# Design review: a nanobody against an AlpA family phage regulatory protein

The target is an AlpA family phage regulatory protein from Pseudomonadota.

Target sequence: MQTAPQSSEQSNSPPIPIKALRIKDVLEKTGLSRTHTYRLIERGDHPKPIQLSERVFLWDEADIDEWLIAKFKEAR

Starting nanobody: QVQLQESGGGLVQAGGSLRLSCAASAAIDRLFGMGWYRQAPGKERAAAAAAYFVGITSAADSVKGRFTISRDNAKNTVYLQMNSLKPEDTAVYYCAAADDDSDEWDYWGQGTQVTVSS

Predicted starting complex, target first:
């Protein structure tokens, strides 16, 4: 188990693990209501999920984090 | 609370087409999904087709290629275009909608009868 990244000249960092989020987890992270989130996704203004099965939709947490960072930068 | 009203059912000859409509009392872009179920006499209600947020759709194997689901957000309406109808498609068709990704549909319409004669 590695406890820290290697030192300088970091050319081979281990990949960040993917964390899949369900809609509940997305709402908790963004602070948005379910209704607003669906509307933003429909308009193309929010990261889209993948569909794993008929009713199961997953988001990559990294995509949500990047989206939030961009939103906060836009407001400045 | 969302109320759903189906229309467009009726009697049609085998090989024919019908379009069902389901009007919602609230904006449909707030919903996780909307779908069509059907129930033939003496049978359990079964999924026919569904449309989810972001425009993702599904259809039961028995109707793939023949039924197409679509949405009109401006009219708060979902449609089921039914082509190449067969007598085994005879059923009461119900519209359903869900607020979230749970296994349950939260809202149901009253149903509309579709009868396909041979």

The target site combines a largely hydrophobic patch (Y38, I41, P49, F57, W59) with polar Q51, acidic E54 and the arginines R22, R34, R39 and R55. Numbering runs sequentially along each chain and follows no antibody scheme.

All structures and binding outcomes here come from computation, not measurement. Each mutant is built on the parent, meaning the best design so far, and compared with it.

## F53Y

In the binder's CDR2, F53 rests against target Y38, I41, P49, F57 and W59. With F53Y, the nanobody is predicted to be a far poorer binder than the parent, which stays. No reliable complex emerges, but the added hydroxyl may be hard to accommodate in this hydrophobic patch.

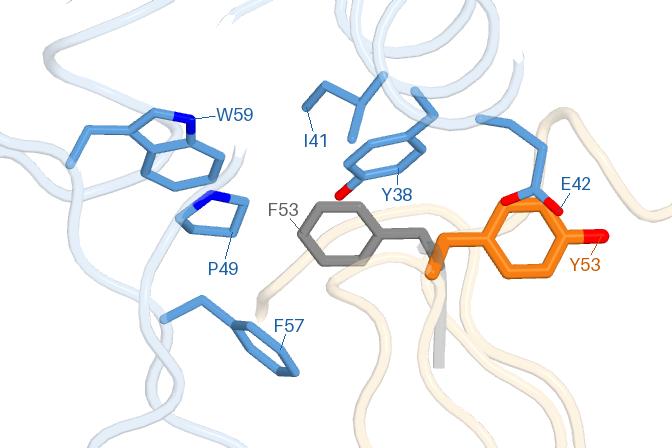
F53Y is overlaid on the parent's pose, with the old side chain gray, the new one orange, and target Y38, I41, E42, P49, F57 and W59 blue. Throughout, dashed lines are the polar contacts of just the one model drawn; the text counts only contacts that most of the models share.

## R30Q and F32V

In CDR1, R30 lies against target T35, and F32 against target Y38, R55 and F57. Together, R30Q and F32V are predicted to hinder binding severely and are dropped. The mutant cannot be placed with confidence. Valine may be too short to replace the ring, though either mutation could be responsible.

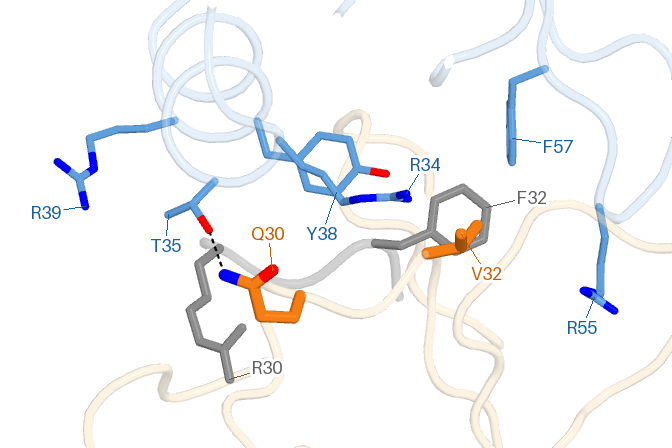
R30Q and F32V are shown with target R34, T35, Y38, R39, R55 and F57.

## F53H and E104Y

Binder F53 sits on the hydrophobic patch, while E104 in CDR3 has a backbone hydrogen bond with target R55. With F53H and E104Y, the nanobody is expected to bind much more loosely, so the parent stays. Its placement is uncertain. A polar ring at 53 may again be unwelcome, but E104Y could also contribute.

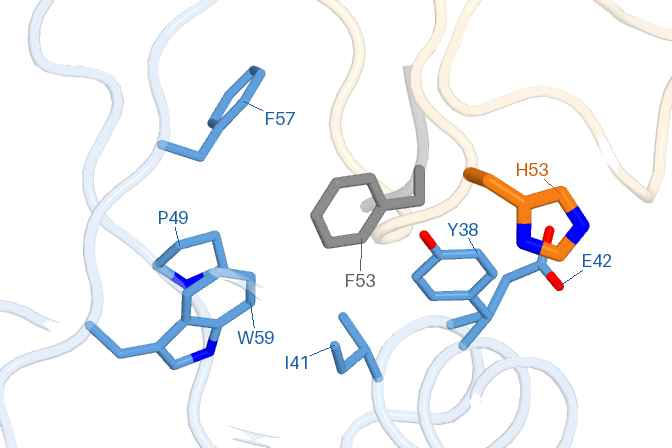
F53H is shown with target Y38, I41, P49, F57 and W59.

## I56Y

I56 in CDR2 contacts target Q51 and F57. With I56Y, the complex is predicted to form more readily, and this mutant becomes the parent.

The tyrosine keeps both contacts, extends along target K48, P49 and I50, and hydrogen-bonds to the P49 backbone. A broad ring with a polar tip probably suits this stretch of accessible main chain. Elsewhere, binder D29 gains target T35, binder V54 trades target I41 for P49, and binder F53 loses target F57 and W59.

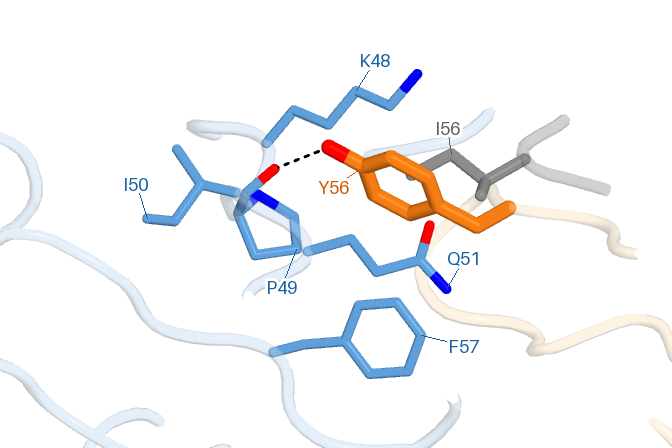
I56Y is shown with target K48, P49, I50, Q51 and F57.

## G55P and D99R

Binder G55 grazes target K48, and D99 in CDR3 has a backbone hydrogen bond with target R34. In the G55P and D99R mutant, predicted binding is greatly diminished, and neither is kept. The proline finds no stable partner, and the arginine only brushes R34. Loop strain from proline or repulsion between arginines could explain the loss.

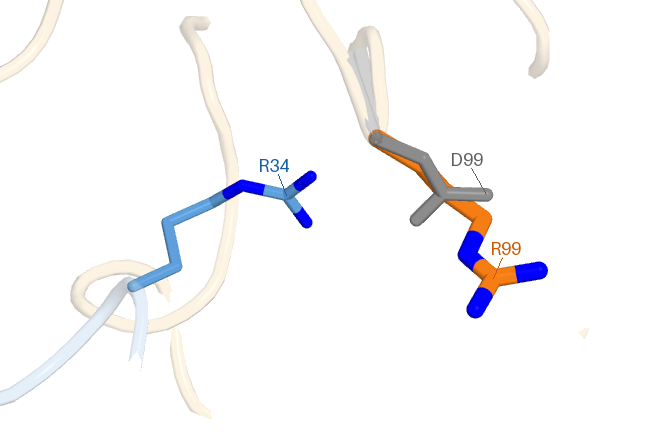
D99R is shown with target R34.

## S58N and S102E

Binder S58 hydrogen-bonds to target E54, and binder S102 has a backbone hydrogen bond with target R55. S58N with S102E is predicted to be on par with the parent, which stays. Both bonds survive, and the asparagine adds packing against E54 without evident benefit.

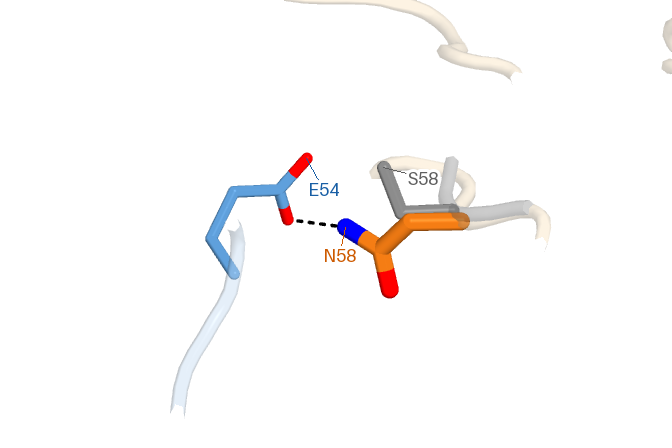
S58N is shown with target E54.

## D101F and S102M

In CDR3, D101 holds target R22 through a salt bridge and a backbone hydrogen bond, while S102 bonds to target R55. D101F with S102M is computed to hinder binding badly and is dropped.

The phenylalanine lies against R55 instead, the methionine has no lasting contact, and neighboring binder residues change partners. Losing the R22 charge pair is a plausible cause, although neither mutation is tested alone.

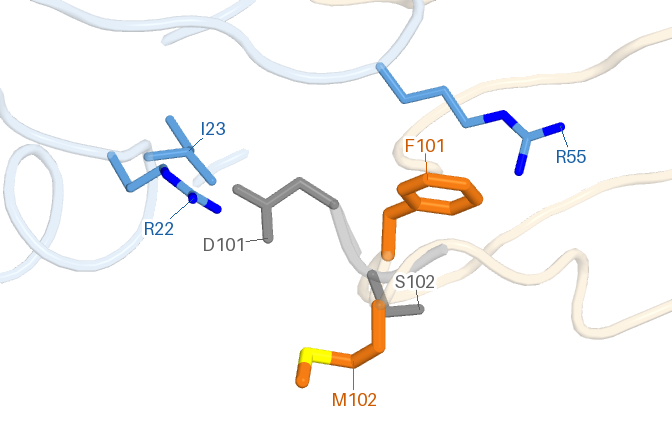
D101F and S102M are shown with target R22, I23 and R55.

## D103E

D103 in CDR3 only skims target R55. The D103E mutant is expected to bind about as tightly as the parent and is not adopted. Glutamate keeps the charge and the marginal contact. The bond between binder D99 and target R34 disappears at no apparent cost.

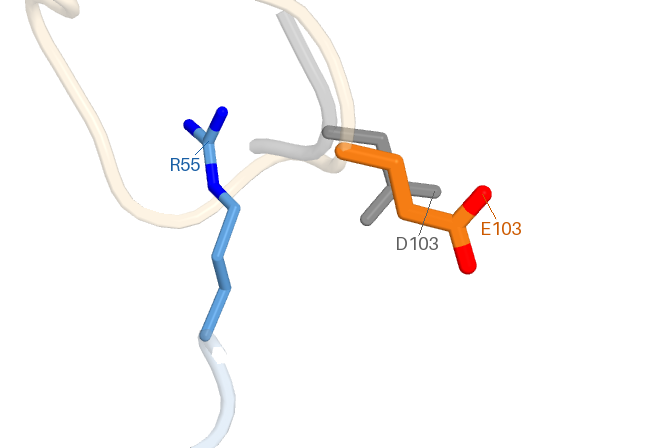
D103E is shown with target R55.

## R30S

In this parent, binder R30 makes only glancing contact with target R34 and T35. With R30S, the complex is predicted to form about as readily, and the parent stays. Serine touches the same residues just as lightly, suggesting that the long side chain adds little.

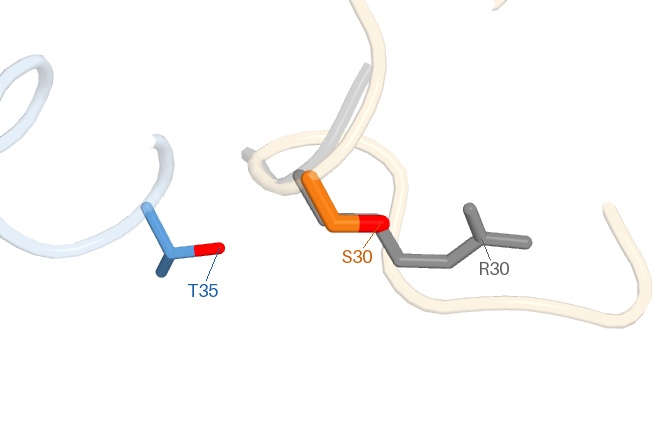
R30S is shown with target T35.

## D99Q

Binder D99 has its backbone hydrogen bond with target R34. In the D99Q mutant, predicted binding is preserved, and the parent is unchanged. Glutamine scarcely reaches R34. Binder L31 gains a backbone hydrogen bond with target Y38 while binder D29 loses its salt bridge to target R39, so gains and losses may cancel.

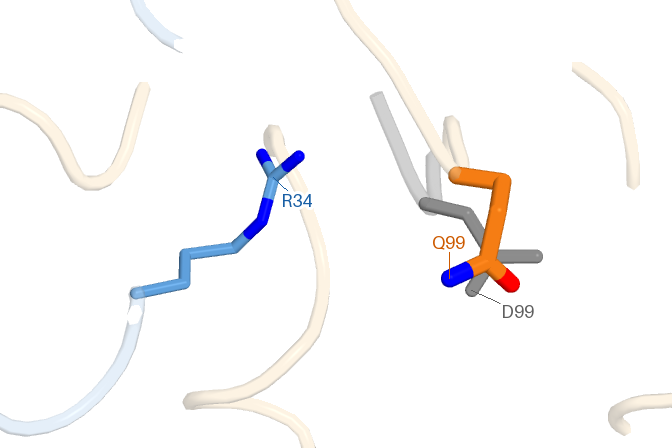
D99Q is shown with target R34.

## S58D and D99L

Binder S58 and D99 hydrogen-bond with target E54 and R34, respectively. S58D with D99L gives a far poorer predicted binder and is dropped. Both bonds vanish, as does one from binder Y52 to E54. The new aspartate probably repels E54, unlike neutral serine or asparagine, but the leucine may share the blame.

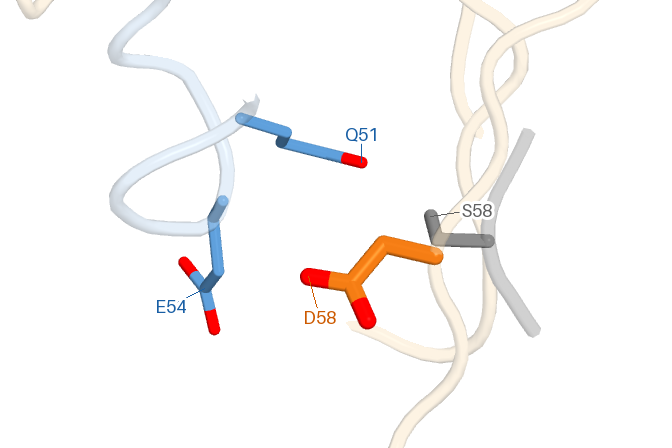
S58D is shown with target Q51 and E54.

## R30S and F53G

Binder R30 grazes target R34 and T35, and binder F53 now packs only against target Y38. R30S with F53G is predicted to help binding, and both pass into the new parent.

Both new residues make only light contact. Binder V54 regains target I41, and binder Y52 gains a hydrogen bond to the target's E54 backbone, although framework R71 loses its salt bridge to target E42. Since R30S alone is neutral, F53G probably drives the gain, perhaps by giving CDR2 room to settle.

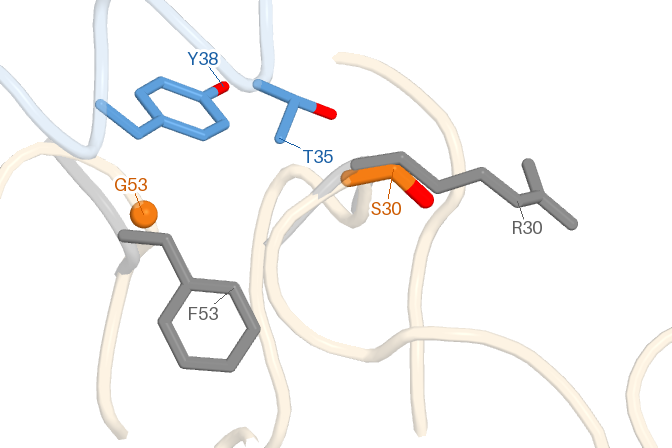
R30S and F53G are shown with target T35 and Y38.

## Y52T

Y52 in CDR2 hydrogen-bonds to target E54 and lies against E54, R55 and F57. With Y52T, the nanobody is predicted to bind far more loosely, so tyrosine stays. No dependable bound structure results. Threonine presumably lacks the reach and surface to replace the ring.

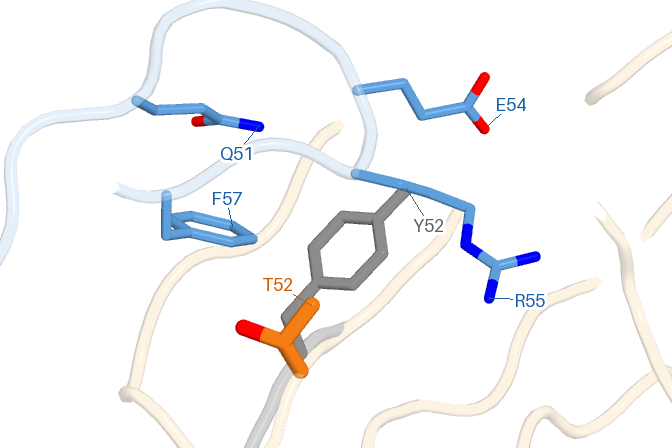
Y52T is shown with target Q51, E54, R55 and F57.

## G33A and W105D

G33 in CDR1 has no consistent target contact, and W105 in CDR3 only brushes target R55. With G33A and W105D, the complex is expected to form more readily, and this mutant becomes the parent.

The aspartate forms a salt bridge with R55, which the alanine lightly touches. The charge pair may outweigh the hydrogen bonds lost at binder Y52 and D100, but the two mutations' contributions cannot be separated.

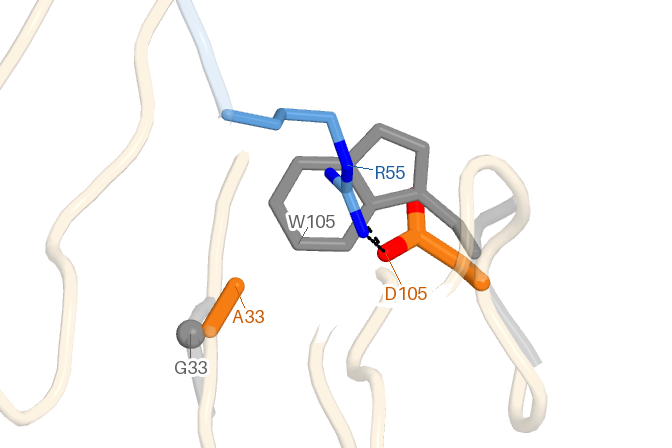
G33A and W105D are shown with target R55.

## A98L

A98 in CDR3 makes slight contact with target R55. In the A98L mutant, computed binding is sharply diminished, so alanine stays.

Leucine packs against R55, and binder D99 and D106 gain salt bridges. However, binder Y52 loses its packing on R55, binder Y56 its packing on target P49, and binder D29 its bridge to target R39. The extra bulk may displace more valuable interactions than it creates.

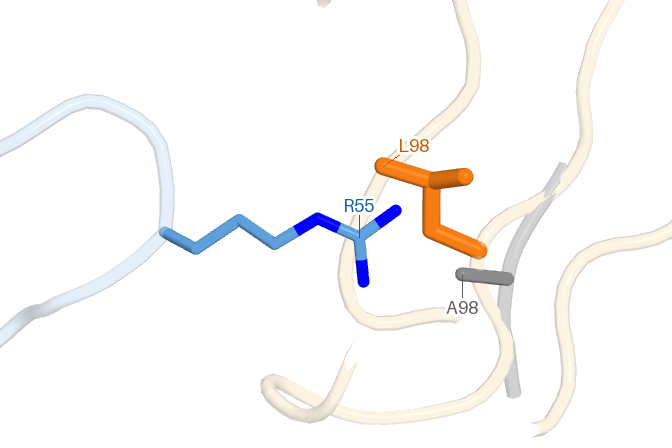
A98L is shown with target R55.

## A33D

Binder A33 just reaches target R55. A33D is predicted to make a far poorer binder, and the parent stays. No trustworthy complex is available to explain why. Despite the nearby arginine, there may be too little room or water for a carboxylate.

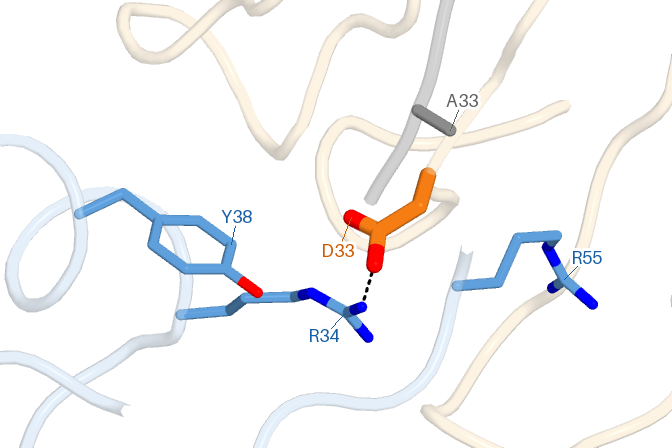
A33D is shown with target R34, Y38 and R55.

## The design with R30S, G33A, F53G, I56Y and W105D

The best design overall carries these five mutations. It is predicted to bind far better than the starting nanobody, with a confidently modelled interface.

Final sequence: QVQLQESGGGLVQAGGSLRLSCAASAAIDSLFAMGWYRQAPGKERAAAAAAYGVGYTSAADSVKGRFTISRDNAKNTVYLQMNSLKPEDTAVYYCAAADDDSDEDDYWGQGTQVTVSS

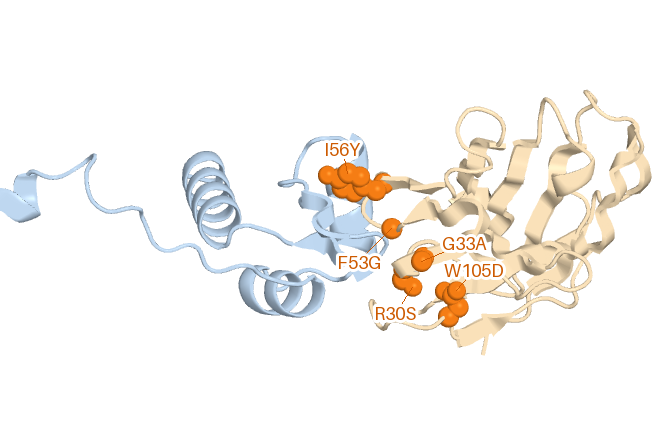
The final complex shows the target in pale blue, the binder in pale orange, and side chains that differ from the start as orange spheres.

## What this target wants from a binder

The predictions favor a hydrophobic center in which binder F32, Y52, V54 and Y56 all meet target F57. Tyrosine suits positions 52 and 56, where it both packs and hydrogen-bonds to target backbone. Glycine is favored at 53, and in the final model binder V54 covers the patch that F53 first occupied.

Around this center, the favored design pairs binder D29, D101 and D105 with target R39, R22 and R55, respectively, and offers target E54 a neutral hydrogen-bonding side chain at 58. Binder positions 30, 99, 102 and 103 tolerate some polar replacements.

In the binder, the predictions argue against polar rings at 53, threonine at 52, aspartate at 33 and leucine at 98. F32V, G55P, S58D and D101F also warrant caution, though each appears only alongside another mutation.